Designing a minibinder for an SRPBCC family protein from Phenylobacterium sp.

The binder covers a surface of this SRPBCC family protein where strands and helices bring together tryptophans and other nonpolar residues, next to a helical stretch rich in acidic side chains.

Target sequence: MSTAPNLMPKPLLSDAPLGEVTRQGDALQLIFRRRYDKPIEKVWAALTTPERLADWFATAEVDLRVGGIIRLGWNGVHKTDVTITVCEPPRALAWRWTIGERDTLVRFDLAPEGDGCALTLTHSGLSPDGARDGGVRAGWHAHLEALPDAMEGRATSWDTKTAREEALAAAYPKPPA

Starting binder: MSPEERADFLLDQIEENKDEPFVFMRYYRKLRSFVRAQAARGGGPSPELRRALRRALEFIKRR

The predicted pose of the binder on its target:
Amino acid sequence: MSTAPNLMPKPLLSDAPLGEVTRQGDALQLIFRRRYDKPIEKVWAALTTPERLADWFATAEVDLRVGGIIRLGWNGVHKTDVTITVCEPPRALAWRWTIGERDTLVRFDLAPEGDGCALTLTHSGLSPDGARDGGVRAGWHAHLEALPDAMEGRATSWDTKTAREEALAAAYPKPPA
Amino acid sequence: MSPEERADFLLDQIEENKDEPFVFMRYYRKLRSFVRAQAARGGGPSPELRRALRRALEFIKRR
């Protein structure tokens, strides 16, 4: 169902489920599950197109193939290169994100669900300390909140995402020991 | 808390969270917004605030 842009501030607490963290050896795995009222191709485009990535996640240069690099730019001051390890349009995308001394893996799985699309985001190989203050959990959660607008070509400001990250960090329980 | 103490706190948080990209970028954005707000009150940001922001930039560019 399509609606006009909501001009009121977003609620401080998210209606979508919190990301779940499990411990796997000396690493953590984070899982988000989402459903969007958009066809799978729109969701895929939001994950892979530089203009759409800039609307919800980061500025991007994309070489969309296994072994290709996505160069992510953050606020014009920080850059992160991630290496694509899975590219099966429109159903699966994964890339390696080296954080500190860890090679973490981010994986998006998409599936049609009625007229919409289910998305599962899995971020594995994370440091046990990587969820402090909401950490990667609050970060992904706030960015995923911006994804539906990005599918419509509408950007979410960094100020909005920052405020959401702070609110979500307070909502997330401490990670497992 | 003075503006300088707040800027130093935010810089400390960036550095303490060096292996948490979402977190150190969140604190960077807060620091940048704070410095901009102080500058908008007139006269530009103090040398201390400019220095804190420069140190944050140098730190995150090395990450």

All structures and outcomes here are computed, with changes in binding judged by a prediction model's score instead of by experiment.

The binder has three helices and 63 residues, so any higher residue number below belongs to the target. Its second helix makes most of the contacts. Each round is compared with the baseline, the best design so far.

1. What do R29N and S33T, both in the second helix, do to the starting design? Predicted affinity decreases, and neither is kept. R29 hydrogen-bonds to the target's N75, lies against W158 and forms a salt bridge with E165, whereas the shorter asparagine meets only T162. Position 33 has no steady contact either way, so lost reach at 29 is the likelier cause.

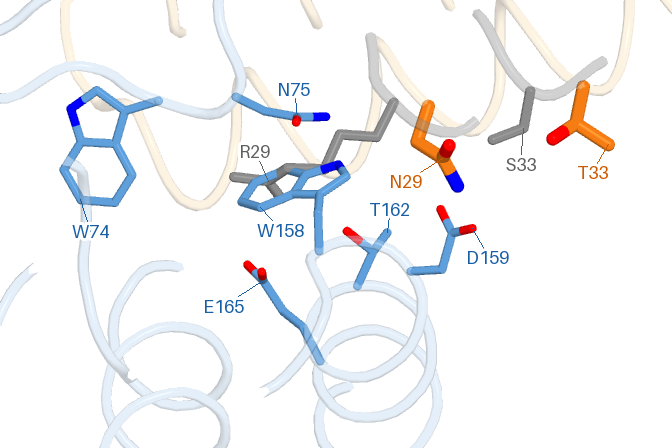
R29N and S33T near target N75, W158, T162 and E165, with old side chains gray, new ones orange and target residues blue. Here and below, any dashes link polar atoms that lie close in one sampled model; only those that persist from model to model count as bonds in the text.

2. How does the design fare with E20V and F24Y? The modelled interaction gets much weaker, and the baseline stands. In the loop before the second helix, valine trades contact with G130 for W97 and I99, while Y24 adds a hydrogen bond to its existing partner, H78. These apparently reasonable contacts do not explain the loss.

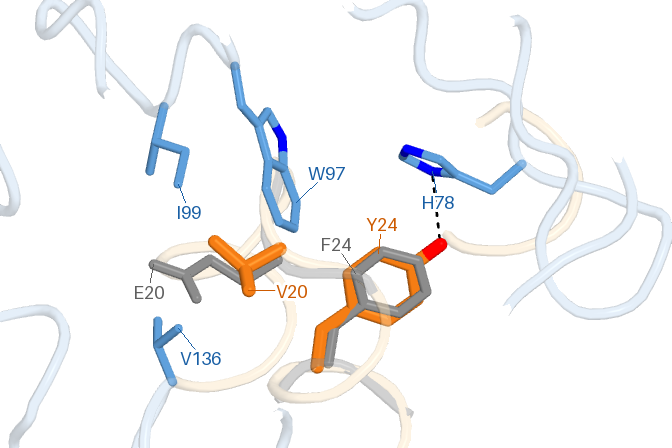
E20V and F24Y near target H78, W97 and I99, with the old binder laid onto the new pose.

3. What comes of pairing S33I with L57E? Predicted affinity increases, and both enter the baseline. Isoleucine reaches D159 and T162 on the acidic helix, where serine had no steady partner. In the binder's third helix, E57 rests on V77 as leucine did. The added packing at 33 is a plausible reason, though neither substitution is tested alone.

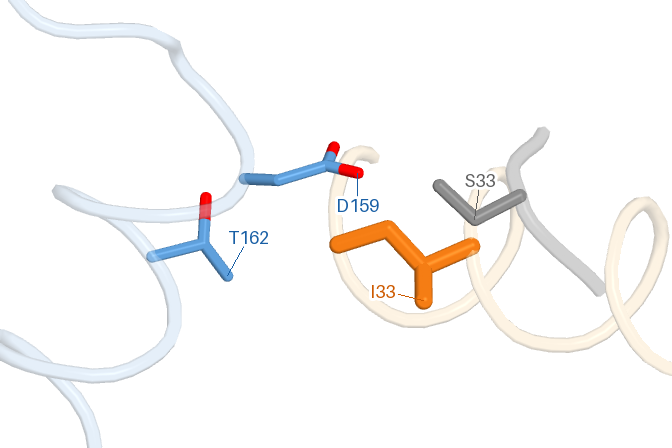
S33I beside target D159 and T162.

4. Do D19V and I33Y help or hurt? They are predicted to be very damaging and are dropped. In the baseline, the loop residue D19 touches G100 and I33 sits against D159 and T162. The variant cannot be placed reliably on the target, so its contacts cannot show which change is responsible.

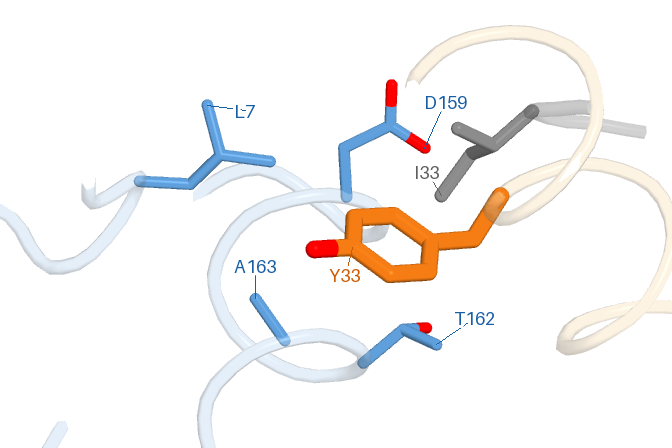
I33Y with target D159, T162 and A163.

5. What if two arginines are replaced, through R26L and R29K? The result is far inferior by the score, so both arginines stay. R26 hydrogen-bonds to the backbone of D133, lies along E165 and pairs with the charge of E166, while leucine only grazes this area. K29 keeps the salt bridge to E165 but loses hydrogen bonds to N75 and T162. Polar contacts lost at either site could contribute.

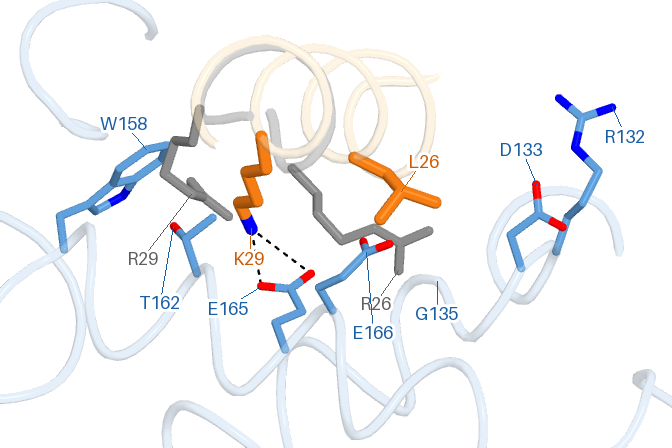
R26L and R29K among target D133, W158, T162, E165 and E166.

6. What is the effect of F22H with R26A? Predicted affinity decreases sharply, and the pair is discarded. F22 normally nestles among W97, V136, G139 and W140. Histidine is more polar than this setting would seem to favor, and alanine cannot replace the hydrogen bond or salt bridge of R26. This remains inference, as the variant has no dependable modelled position.

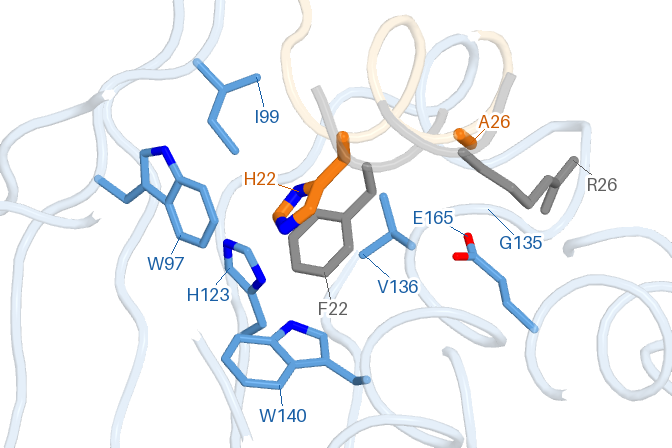
F22H and R26A with target W97, V136, W140 and E165.

7. How do E20N and F22Y compare with the baseline? They are far inferior by the score and are not adopted. N20 lets go of G130, and Y22 retains only V136 from the phenylalanine's neighbors. The salt bridge from R26 to E166 also disappears. Tyrosine's hydroxyl may be hard to accommodate in this nonpolar pocket, although the loop change could matter too.

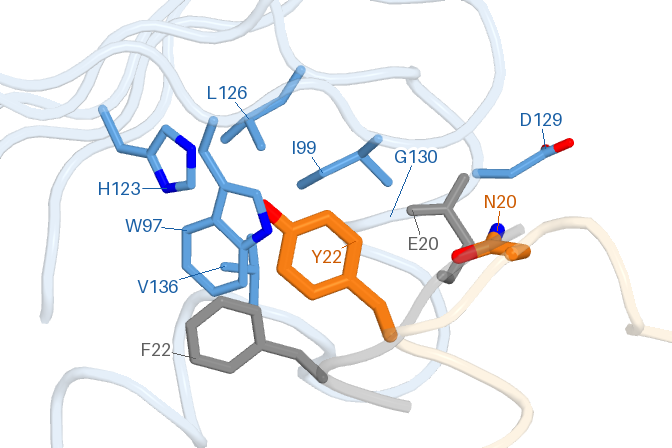
E20N and F22Y near target W97, G130 and V136.

8. What happens with E20R and R26Q? The modelled interaction gets much weaker, leaving the baseline unchanged. R20 hydrogen-bonds to the backbone of R132 but brings two positive charges close together. Q26 offers E166 a hydrogen bond in place of a salt bridge and no longer holds D133. The binder shifts, perhaps from both repulsion and the loss of an anchor.

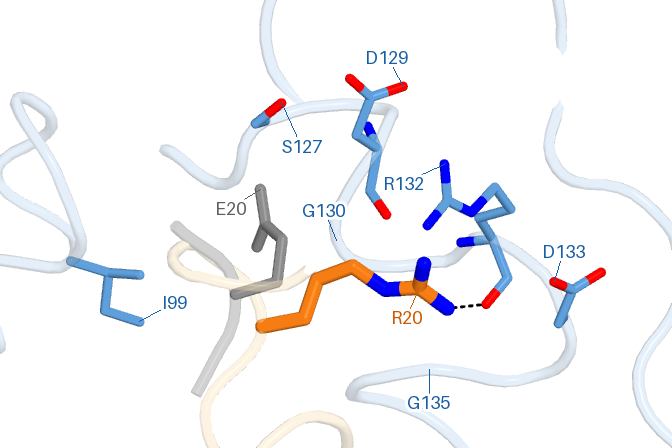
E20R beside target D129, G130 and R132.

9. Where do P21H and I60L lead? The modelled interaction gets stronger, and both are carried forward. At the start of the second helix, proline's contact with I99 gives way to histidine against W74 and W97. In the third helix, L60 stays on V77 and makes a backbone hydrogen bond to H78, as I60 did in the starting design. A ring meeting two tryptophans may explain the gain, but the credit cannot be divided.

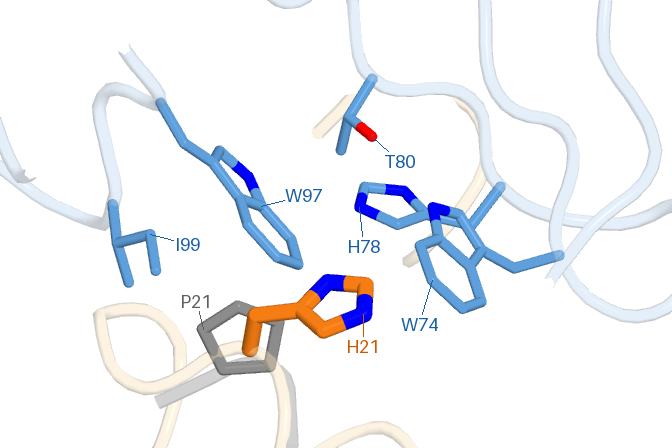
P21H with target W74, W97 and I99.

10. How does this baseline respond to K30L and F34L? Predicted affinity decreases steeply, and neither is retained. Leucine cannot form the salt bridge that K30 makes with E166. F34 has no steady target contact, so any role it plays may lie in supporting the binder's own fold. No trustworthy bound arrangement emerges to settle the matter.

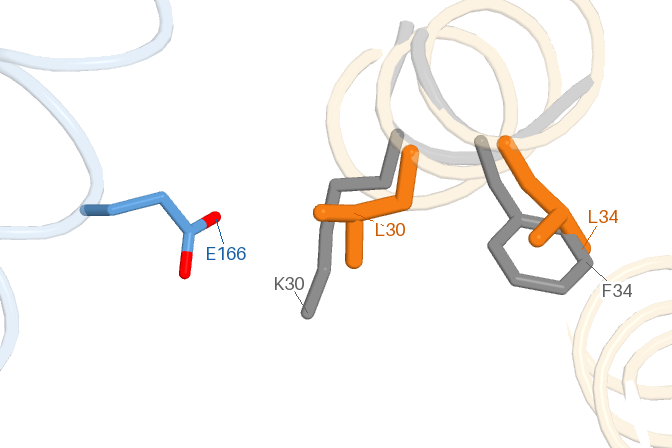
K30L and F34L with target E166, the variant laid onto the earlier design's pose.

11. And if K30L is paired with V23T? Predicted affinity is about unchanged, and the baseline is kept. L30 loses the salt bridge but still lies against E166 and also meets T162. T23 gives up valine's contact with G130 and just brushes G135. The charge at 30 seems dispensable here, which casts suspicion on F34L in the previous round.

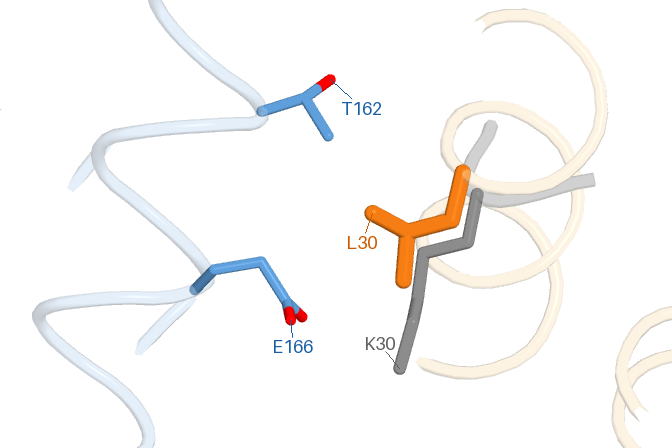
K30L beside target T162 and E166.

12. What follows from L10Y and R29F? The pair is predicted to be tolerated, without displacing the baseline. Position 10, in the first helix, has no steady target contact in either form. F29 loses the hydrogen bond to N75 but spreads across N75, W158 and T162. Nearby, Y28 gains a hydrogen bond to N75 and R32 a salt bridge to D159, which may compensate.

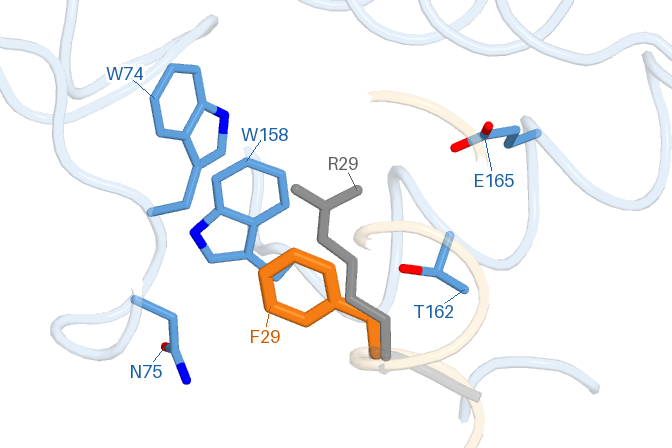
R29F among target N75, W158 and T162.

13. What do R29F and K30L do together? The modelled interaction gets weaker, so R29 and K30 remain. F29 and L30 make the same contacts as in their separate rounds, but this time R32 gains a hydrogen bond to N75 instead of a salt bridge to D159. Removing two positive charges beside an acidic helix may cost more than removing either one.

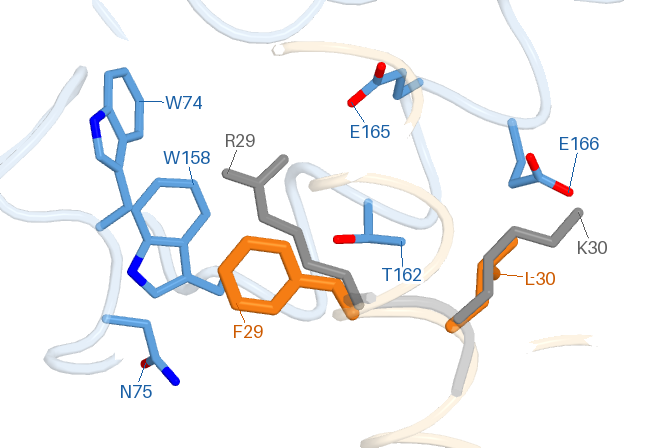
R29F and K30L with target N75, W158, T162 and E166.

14. How do H21I and M25F perform? They are far inferior by the score and are set aside. I21 keeps both tryptophans and adds H78 and I99. F25 keeps methionine's contacts with W74 and H78, exchanging N75 for V77 and W158. However, R26 loses its salt bridge and R29 its hydrogen bond, suggesting that the new packing comes at the expense of neighboring polar contacts.

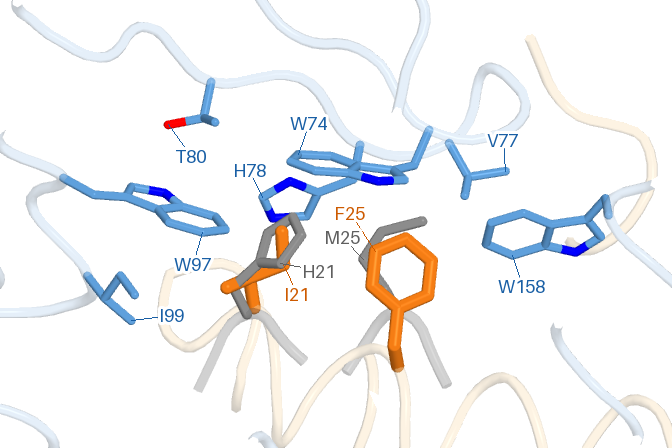
H21I and M25F among target W74, V77, H78, W97, I99 and W158.

15. What about R32T with E57I? Predicted affinity decreases greatly, and the baseline holds. Position 32, in the second helix, makes only glancing contact before and after. I57 loses touch with V77, while M25 and L60 both lose their links to H78. A loosened hold on this target strand may account for the drop.

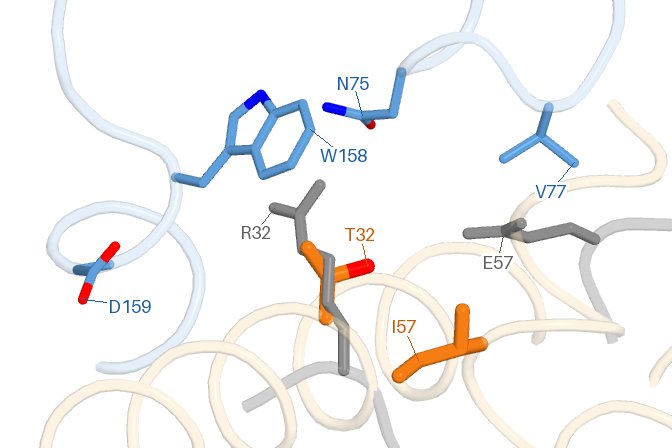
R32T and E57I near target N75, V77 and W158.

16. What results from H21S and I33Y? They are predicted to be strongly damaging and go no further. Serine leaves the two tryptophans for H78 and the backbone of K79, while Y33 extends beyond T162 to A163 and E166. The binder shifts, and E20 loses S127 and G130. Less bulk at one end of the helix and more at the other may both unseat it.

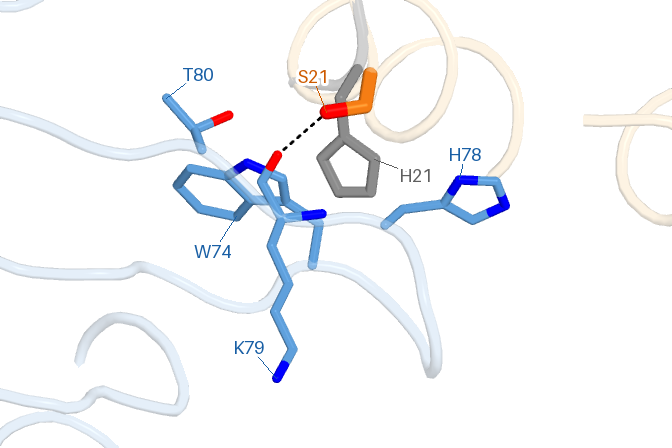
H21S near target W74, H78 and K79, with the old binder laid onto the new pose.

17. How do the adjacent substitutions H21Y and F22V turn out? The modelled interaction gets far weaker, and both are rejected. H21 and F22 together engage W74, W97 and W140, whereas the variant finds no reliable placement. Valine may underfill the pocket or tyrosine may crowd its edge, but there are no new contacts to confirm either idea.

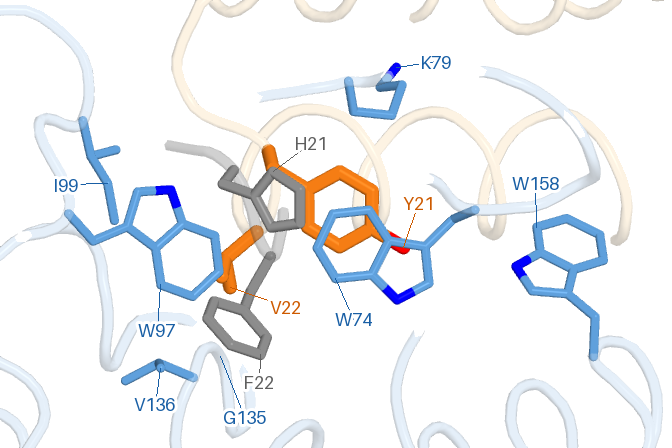
H21Y and F22V with target W74, W97 and V136.

18. What changes with R26M and R36A? Predicted affinity decreases markedly, and the baseline stays. These second-helix arginines form salt bridges with E166 and D159 respectively, which neither methionine nor alanine can do. Lost charge pairing is a reasonable explanation, though the modelled complex is too uncertain to inspect.

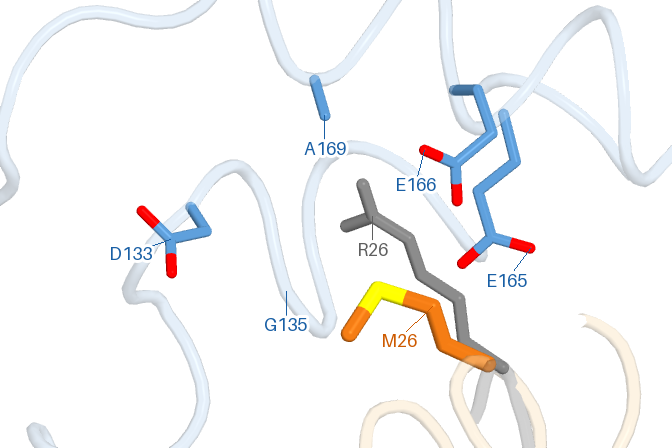
R26M near target D133, E165 and E166, the variant laid onto the earlier design's pose.

The best design by the score is that of round 9, which differs from the start by P21H, S33I, L57E and I60L and has a confidently predicted interface.

Final binder: MSPEERADFLLDQIEENKDEHFVFMRYYRKLRIFVRAQAARGGGPSPELRRALRRAEEFLKRR

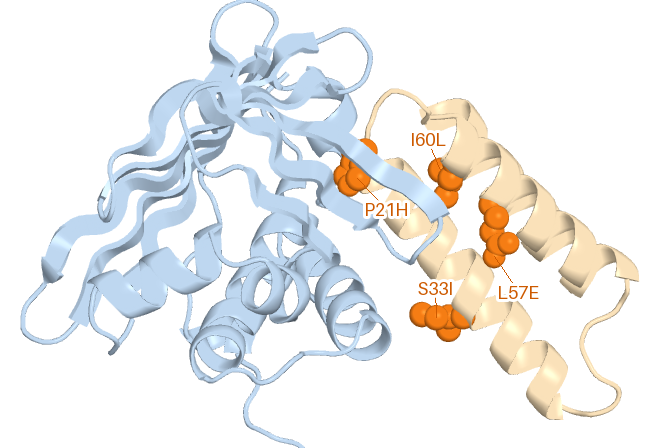
The final complex, with the target pale blue, the binder pale orange and the side chains that differ from the start as orange spheres.

What does this target want from a binder? The predictions favor a helix that matches both its nonpolar patch and its acidic one. On the nonpolar side, they favor phenylalanine at 22 among W97, V136 and W140, with histidine at 21 and methionine at 25 against W74. On the acidic side, they favor arginine at 26, which reaches both the D133 backbone and E166. Every variant replacing F22 or R26 has much lower predicted affinity, although each carries a second substitution.

Around this core, the predictions favor a side chain at 29 large enough to reach W158, a positive charge at 29 or 30 or both, and isoleucine over tyrosine at 33 against T162. The best design also keeps R36 paired with D159, and E57 and L60 on V77.

The predictions argue against replacing the acidic loop residues D19 and E20, placing a positive charge near the target's R132, or assuming that a residue without target contacts, such as F34, is free to change. They also caution against adding nonpolar contact where it displaces existing hydrogen bonds and salt bridges.